The target is an ABM domain-containing protein from Alteromonadales.

Target sequence: MQVLELVTFKAKAGTSHEKIIELNELVMEKVKEFQGFIYRSLCYQSTNQSWIDVVYWQDEASAKLAQEQFMQSEVCQQLMSVIDVESTQLQHADILLSSCTQESEQSG

Starting nanobody, numbered sequentially rather than by an antibody scheme: EVQLVESGGGLVQAGGSLRLSCAASGSPGEILVMGWYRQAPGKQRVVVASISSRGNTYYSNSVKGRFTISRDNAKNTVYLQMNSLKPEDTAVYYCWLFNDGWRFYWGQGTQVTVSS

In silico complex, binder last:
Amino acid sequence: MQVLELVTFKAKAGTSHEKIIELNELVMEKVKEFQGFIYRSLCYQSTNQSWIDVVYWQDEASAKLAQEQFMQSEVCQQLMSVIDVESTQLQHADILLSSCTQESEQSG
Amino acid sequence: EVQLVESGGGLVQAGGSLRLSCAASGSPGEILVMGWYRQAPGKQRVVVASISSRGNTYYSNSVKGRFTISRDNAKNTVYLQMNSLKPEDTAVYYCWLFNDGWRFYWGQGTQVTVSS
């Protein structure tokens, strides 16, 4: 079952949008190499000053392994230095319908 | 409630050794990664080392070869053996964990002071 991974976080005071985006471009290149990666969007919600990272994985096992690998990467360490780690929340949900990927339902 | 309790910090001369430990209590669930950060006065918090539930380790370049991280999964405990300590290792060392419920937890920190 394909899964959604939803991450929300806030930046530390004084950290620019440009810095968060630059680090997340590095995150994107790393995450795209992980087995089971499907899709990622990084978003910003100005009303709450919150960042939202949406990731699709082929299955729960892929998501879990990717998290373990990412949490030990150099780029994750750089990101954690500029975000409010206590604000971070992660959720998984089963993807039941999606128009974003052609392989999620094998309906090409 | 998950709590992390660090121990093993203190004052040591340069070239000396310390062993930090950190036990997670409460109901932490399946712990995927445990690790250590440190924060020197006036500096940002930086990663020192981490270890996954599968035993994969990471070390920052500044401590590689001198520090060894290990964990006891049955006791939900992580250890940091710090050898060949230098004055620049002086910092508050924080234990942290990341679990299968997608939560981060942090300890209160333990002071390590290395005199020259």

Nothing was measured in a laboratory, so every structure and every effect on binding is a model's prediction.

The first round combined Leu32Thr in the binder's CDR1, Tyr58Gly in CDR2 and Trp102Phe in CDR3. The call was that predicted binding stayed flat. Leu32 had rested against the target's Lys64, whereas threonine only grazed Glu68. Glycine gave up the tyrosine's hydrogen bond to target Glu74, and Phe102 kept the target's Leu90 and His92 but lost Glu5 and Gln67. Those contacts may have been dispensable, or gains and losses may have cancelled. The starting design was kept.

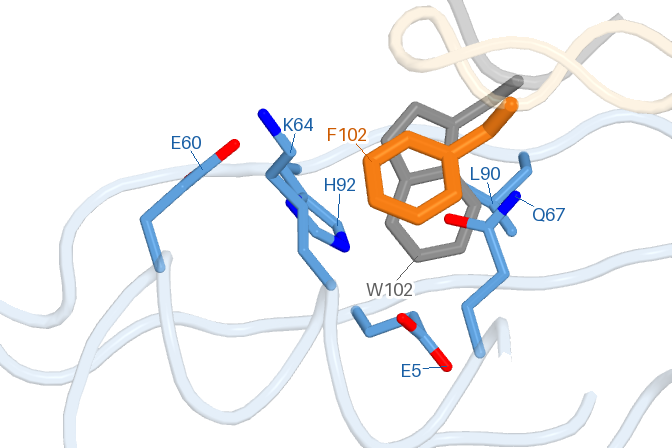
Trp102Phe, with the old side chain in gray, the new one in orange and target residues, including Gln67, Leu90 and His92, in blue. Dashes in these pictures mark polar contacts in a single prediction; only those that persist from model to model count as bonds in the text.

Round two tried Leu32Val alone. In this variant, the binder's predicted hold on the target was stronger. The pose shifted, and position 32 moved from the target's Lys64 to Glu68 and Met71 on the same helix. Binder Glu30 lost its salt bridge to Lys64, Ser52 took over from Ser53 in hydrogen bonding to Glu68, and Asp100 gained a backbone hydrogen bond to target Gln67. The shorter side chain probably let the binder settle differently against the helix. This became the best design so far.

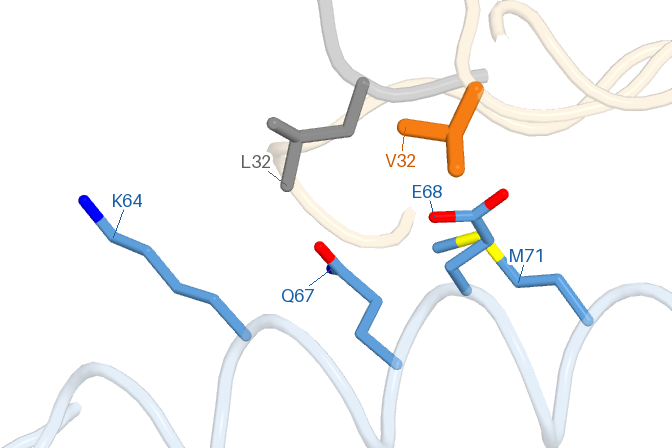
Leu32Val beside target Lys64, Glu68 and Met71.

Round three made Val32Ile. Honestly, the mutant looked like a step backward in the prediction. Isoleucine still met the target's Glu68 but lost Met71, and the binder's Asp100 and Arg103 lost hydrogen bonds to target Gln67 and Thr88. Isoleucine is just one methylene larger than valine, which suggests a tight fit here. Valine stayed.

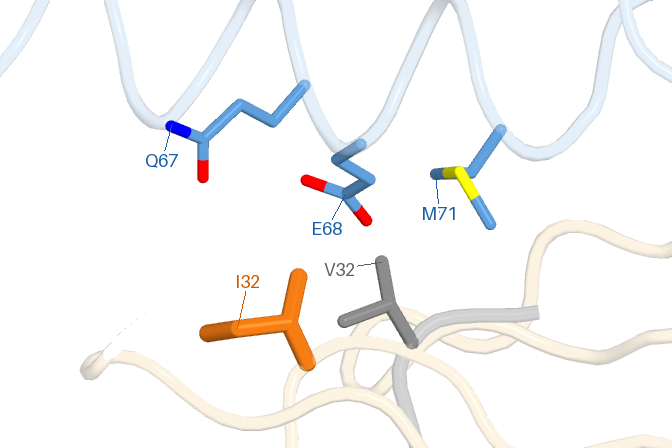
Val32Ile beside target Glu68 and Met71.

Round four paired Ile51Thr with Ser52Asn in CDR2. Predicted binding went down. Ile51 had only brushed the target's Gln72, while Ser52 had hydrogen bonded to Glu68. The variant could not be placed reliably, so its contacts are unknown. A serine hydroxyl suits a nearby carboxylate, and the longer asparagine may have spoiled that geometry. Neither mutation was kept.

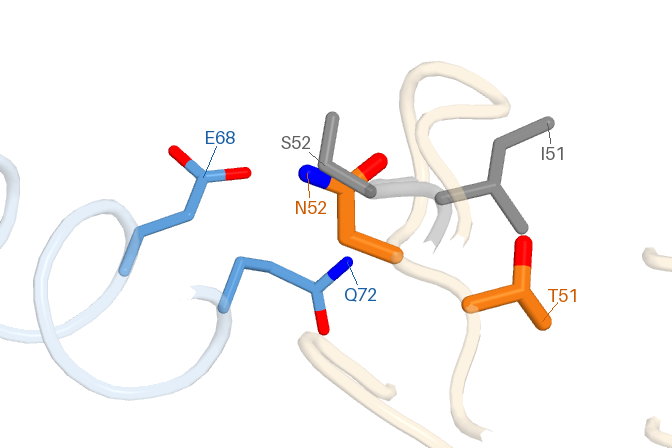
Ser52Asn and Ile51Thr near target Glu68 and Gln72.

Round five introduced Val33Ser in CDR1 with Trp96Ser and Phe104Met in CDR3. The modelled hold was far weaker, and no trustworthy pose emerged. Val33 had lain against the target's Met71 and Gln72, Trp96 against Gln77, and Phe104 against Val85. Removing so much nonpolar surface at once plausibly undermined the interface, and all three were discarded.

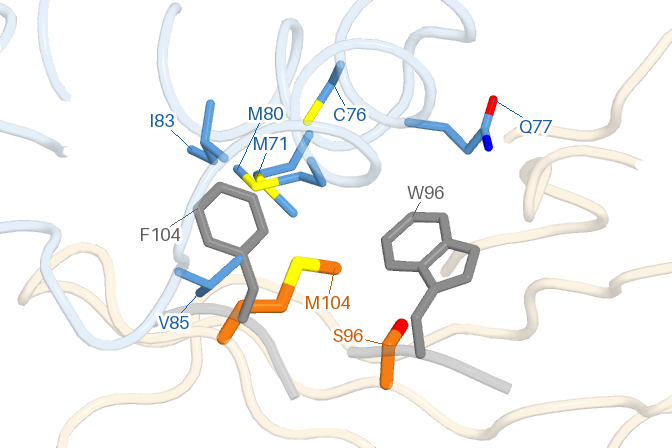
Phe104Met and Trp96Ser near target Gln77, Met80 and Val85.

Round six combined Asn56Tyr in CDR2 with Asp100Thr in CDR3. This looked like a setback for predicted binding. The original residues had made backbone hydrogen bonds with the target's Gln72 and Gln67, respectively, and the variant's placement was too uncertain to show what replaced them. Asparagine and aspartate often stabilize turns, so loop shape may have suffered. Both originals stayed.

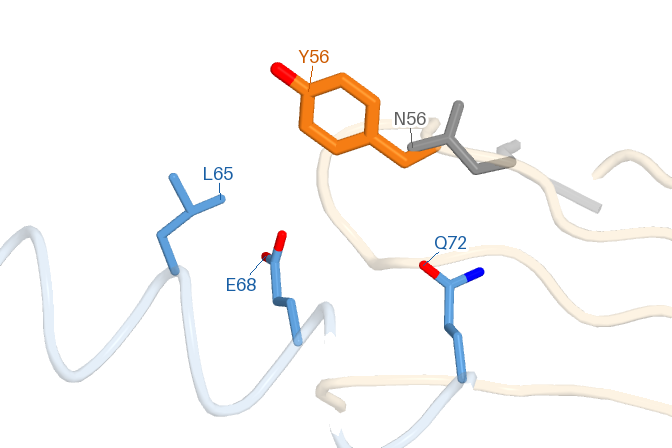
Asn56Tyr near target Glu68 and Gln72.

Round seven brought Tyr58Lys in CDR2 together with Gly101Gln and Phe104Tyr in CDR3. Here the call was a large rise in predicted binding. Phe104 had contacted the target's Val85; tyrosine kept that contact, added Met80 and hydrogen bonded to Gln77. The binder's framework residue Arg45 also gained a hydrogen bond to Gln77. Lys58 leaned on target Gln72, which the old tyrosine had hardly reached, while Gln101 remained peripheral. A ring tipped with a hydroxyl suits a nonpolar patch bordered by an amide, although this round could not isolate its contribution. All three were carried forward.

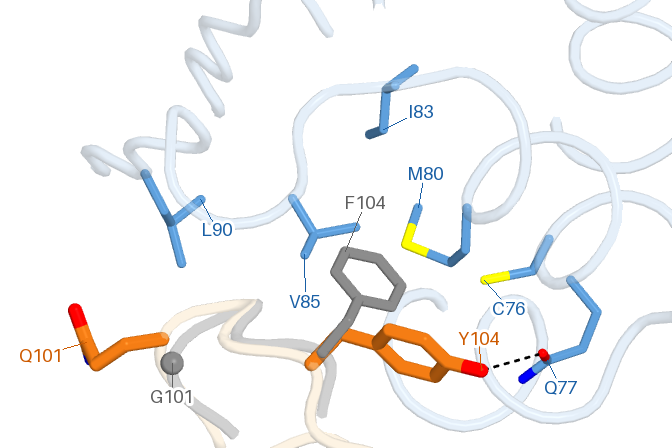
Phe104Tyr and Gly101Gln with target Gln77, Met80, Val85 and Leu90.

Round eight tried Val32Ile, Ser50Tyr and Ser52Met. The binder's computed grip was much weaker, with no dependable pose. Ser50 and Ser52 had hydrogen bonded to the target's Gln72 and Glu68, and their bulky replacements probably could not fit the same spaces. Isoleucine at 32 had also fared poorly by itself. The round-seven design remained the best so far.

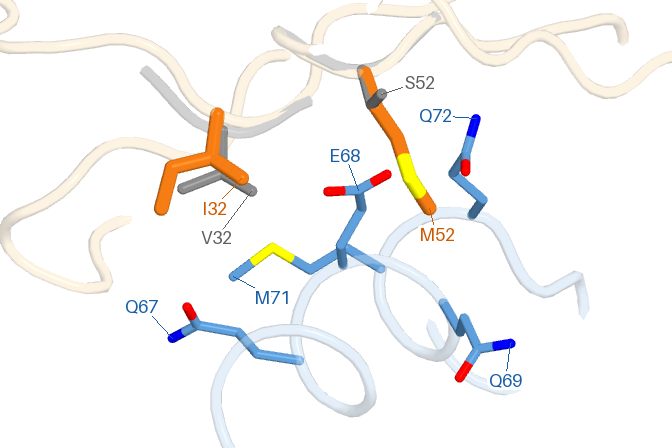
Val32Ile and Ser52Met, laid onto the earlier design's pose, near target Glu68, Met71 and Gln72.

Round nine combined Ile51Arg, Asn56Gly and Tyr104His. In the prediction, this was a long step backward. Position 51 stayed marginal, and Gly56 kept the backbone bond to the target's Gln72 but lost the asparagine's bond to Glu68. His104 only skimmed target Val85, giving up Met80 and Gln77, and binder Arg45 also left Gln77. The smaller, more polar ring seemed unable to span the patch. None was adopted.

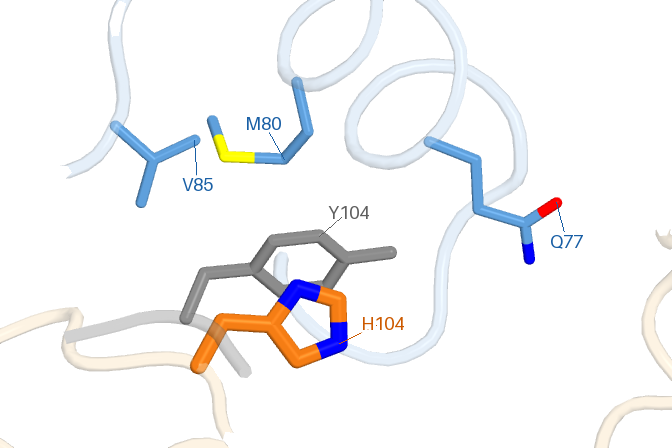
Tyr104His beside target Gln77, Met80 and Val85.

Round ten made Lys58Arg, Phe98Tyr and Asp100Ile. Predicted binding fell. Each new residue kept its predecessor's target partners: Gln72 for position 58, Met71, Cys76 and Met80 for position 98 in CDR3, and Gln67 for the backbone at 100. The local contacts therefore did not explain the result, although binder Arg45 again lost Gln77. The set was dropped.

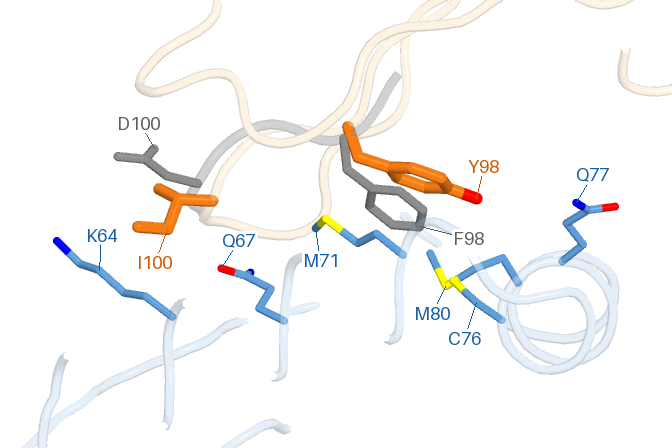
Phe98Tyr and Asp100Ile with target Gln67, Met71, Cys76 and Met80.

Round eleven tested Trp102Thr alone. The modelled hold on the target was weaker. Tryptophan had covered the target's Gln67, Phe70, Met71, Cys76 and Leu90, whereas threonine reached only Leu90. This largely hydrophobic surface between helix and strand apparently needed a broad side chain to cover it. Tryptophan was retained.

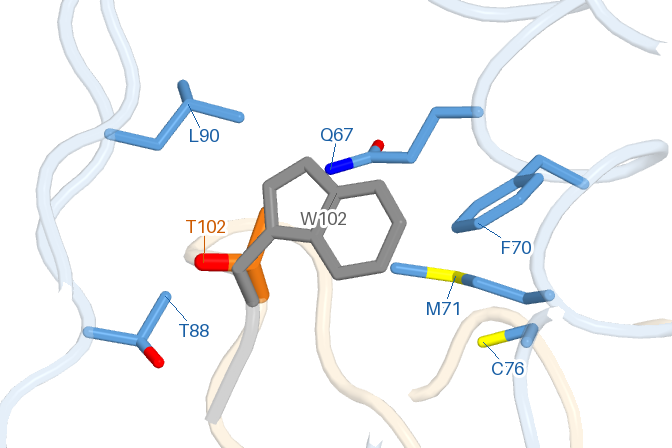
Trp102Thr with target Phe70, Met71, Cys76 and Leu90.

Round twelve made Gln101Gly and Tyr104Phe, restoring the starting residues at both positions. Honestly, the mutant looked like a loss for predicted binding. Position 101 had little contact either way, but Phe104 retreated to the target's Val85, and neither it nor binder Arg45 bonded to Gln77. Since Lys58 was still present, it could not explain the whole gain of round seven. The contacts pointed to the tyrosine hydroxyl, though an effect of residue 101 on loop shape remained possible. Gln101 and Tyr104 stayed.

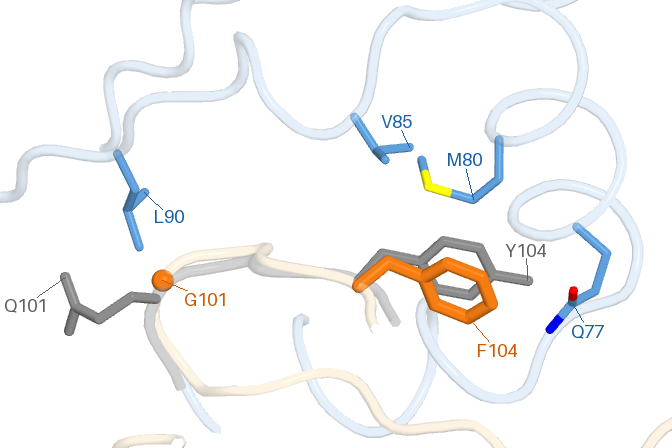
Tyr104Phe and Gln101Gly with target Gln77, Met80, Val85 and Leu90.

Round thirteen paired Thr57Ile in CDR2 with Trp102Phe. The call this time was that predicted binding went up. Position 57 scarcely met the target's Gln72 before or after. Phe102 released target Gln67 and Cys76 but kept hydrophobic Phe70, Met71 and Leu90, and binder Arg54 regained contact with Glu68. The smaller ring was apparently enough for this surface, but the contacts did not reveal which mutation supplied the gain. The pair joined the best design so far.

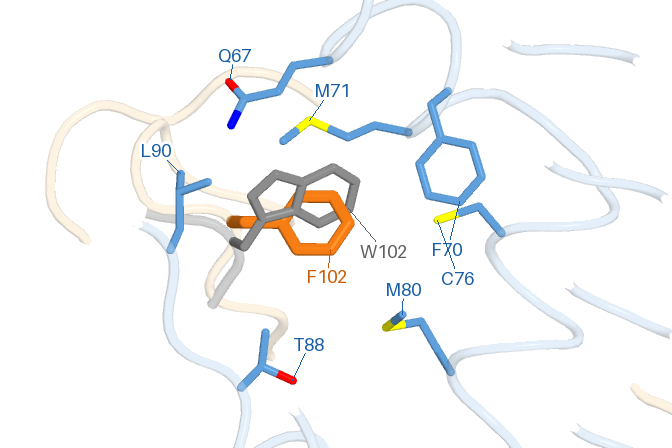
Trp102Phe with target Phe70, Met71 and Leu90.

Round fourteen combined Ser50Glu, Phe102Tyr and Arg103Ser. The binder's predicted hold was far weaker. Arg103 in CDR3 had hydrogen bonded to the target backbone at Val85, Glu86 and Thr88, and serine made no lasting contact. Arginine's long reach and multiple donors suit such a run of carbonyls. Glu50 lost the serine's bond to target Gln72, and binder Arg45 let go of Gln77. Tyr102 touched more of the target than phenylalanine had, evidently without compensating. All three were rejected.

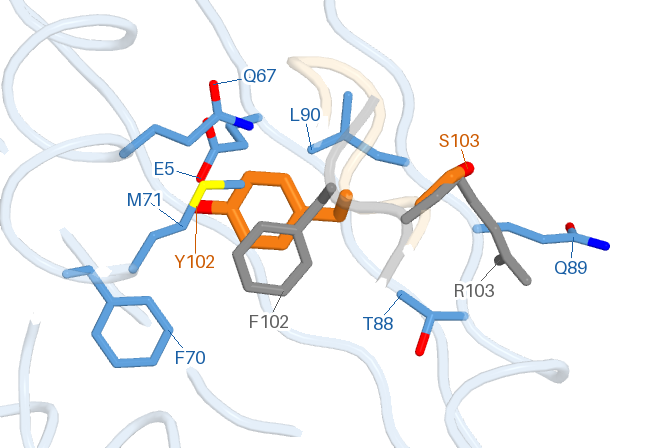
Phe102Tyr and Arg103Ser with target Phe70, Met71, Thr88 and Leu90.

Round fifteen tried Arg54Pro in CDR2 with Phe98Tyr. This looked like a major step backward for modelled binding. Proline still lay against the target's Glu68, though without arginine's complementary charge. Tyr98 kept target Met71 but lost Cys76 and Met80, and the binder's framework residues Arg45 and Val47 lost hydrogen bonds to Gln77 and Glu74. A hydroxyl may be unwelcome among those sulfur-containing side chains, but Tyr98 had kept its contacts in round ten, so proline's constraint on the loop may also have mattered. Neither was kept.

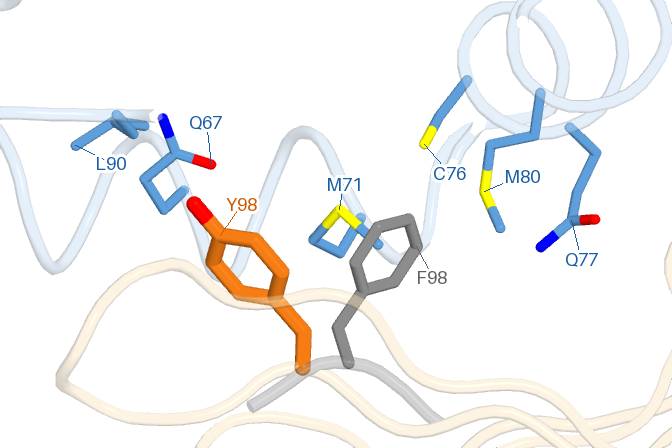
Phe98Tyr beside target Met71, Cys76 and Met80.

Round sixteen made Ser50Asn and Ser52Pro. Predicted binding dropped sharply. The new residues still touched the target's Gln72 and Glu68, but neither reproduced its serine's hydrogen bond. Binder Arg54 came close to the like-charged target Lys64, and Tyr37 gained a bond to Gln77 while Arg45 lost its own. Mere contact seemed a poor substitute for well-placed hydroxyls, and the serines stayed.

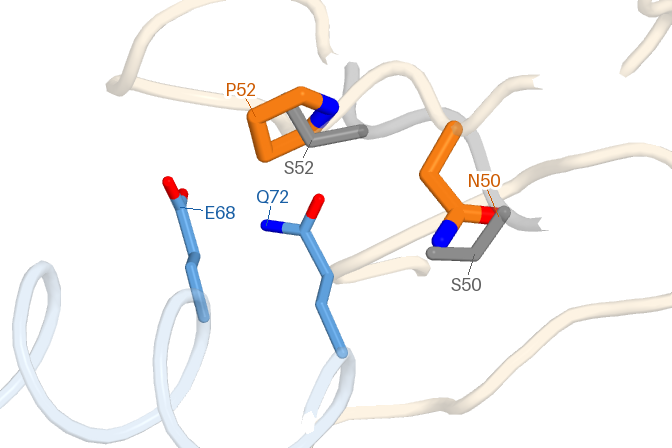
Ser52Pro and Ser50Asn beside target Glu68 and Gln72.

Round seventeen combined Val32Ala, Arg54Lys and Trp96Tyr. In this variant, the computed hold was weaker. Ala32 and Tyr96 kept their predecessors' target partners, but Lys54 hardly reached Glu68. The binder's Ser52 and Asn56 both lost hydrogen bonds to that glutamate, while Ser53 gained one. The disturbed network around Glu68 was a plausible cause, though no single mutation could be blamed. The set was discarded.

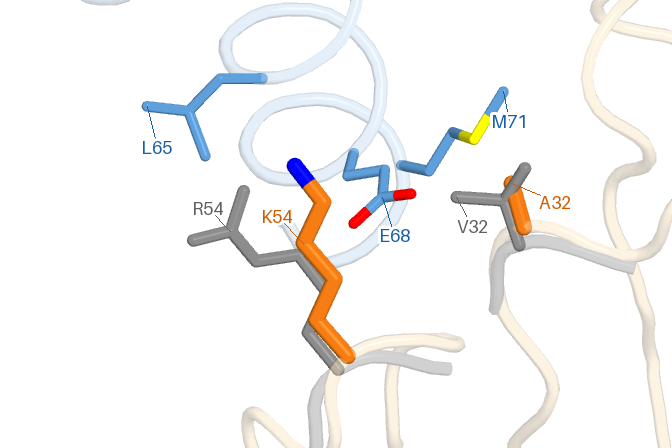
Val32Ala and Arg54Lys with target Leu65, Glu68 and Met71.

Round eighteen tested Phe98Leu alone. The prediction made it look like a step backward. Leucine kept the target's Met71 but lost Cys76 and Met80, and the binder's Arg45 and Trp106 lost Gln77 and Val85, respectively. Hydrophobicity alone was apparently insufficient, as the flat ring had bridged residues that leucine could not. Phe98 stayed.

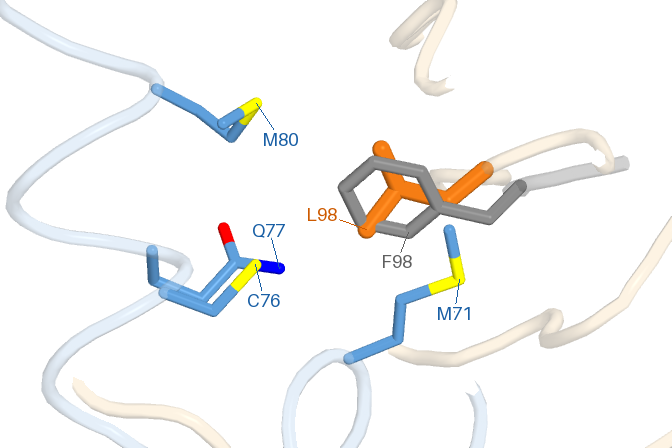
Phe98Leu beside target Met71, Cys76 and Met80.

Round nineteen made Lys58Tyr, Phe102Trp and Tyr104Phe, each a return to the starting residue. The call was a steep fall in predicted binding. Tyr58 only grazed the target's Gln72, while Trp102 added Gln67 to the contacts phenylalanine had made. Phe104 lost target Met80, Val85 and the hydrogen bond to Gln77, and binder Arg45 came away as well. This echoed round twelve and again suggested that Tyr104 helped organize this side of the interface. None was kept.

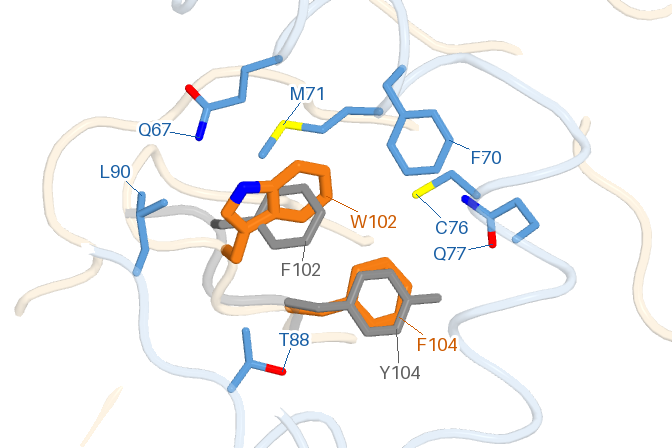
Phe102Trp and Tyr104Phe with target Phe70, Met71, Gln77 and Leu90.

The best design overall was the one from round thirteen, carrying Leu32Val, Thr57Ile, Tyr58Lys, Gly101Gln, Trp102Phe and Phe104Tyr. Its interface was modelled with confidence, and it was predicted to bind far better than the starting nanobody.

Final sequence: EVQLVESGGGLVQAGGSLRLSCAASGSPGEIVVMGWYRQAPGKQRVVVASISSRGNIKYSNSVKGRFTISRDNAKNTVYLQMNSLKPEDTAVYYCWLFNDQFRYYWGQGTQVTVSS

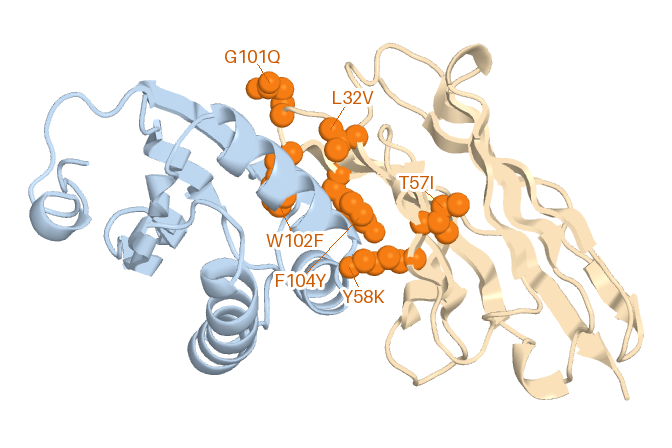
The whole final complex, with the target in pale blue, the binder in pale orange and the side chains that differ from the start as orange spheres.

For this target, the predictions favored aromatic CDR3 side chains over the nonpolar surface: binder Phe98 against target Met71, Cys76 and Met80, and Phe102 against Phe70, Met71 and Leu90. At that surface's edge they favored Tyr104, covering target Met80 and Val85 and sharing Gln77 with binder Arg45, alongside Trp96. Binder Arg103 supplied long-reaching donors for the target backbone at Val85, Glu86 and Thr88.

Along the helix bearing the target's Glu68, Met71 and Gln72, they favored compact valines at binder positions 32 and 33 and small hydrogen-bonding residues at 50, 52 and 56, flanked by Arg54 and Lys58. Much of this rested on combined mutations. The clearest things to avoid, each tested singly, were isoleucine at 32, leucine at 98 and threonine at 102. Designs that replaced Ser50, Ser52 or Tyr104, or loosened the contact between binder Arg45 and target Gln77, were also consistently predicted to bind less well.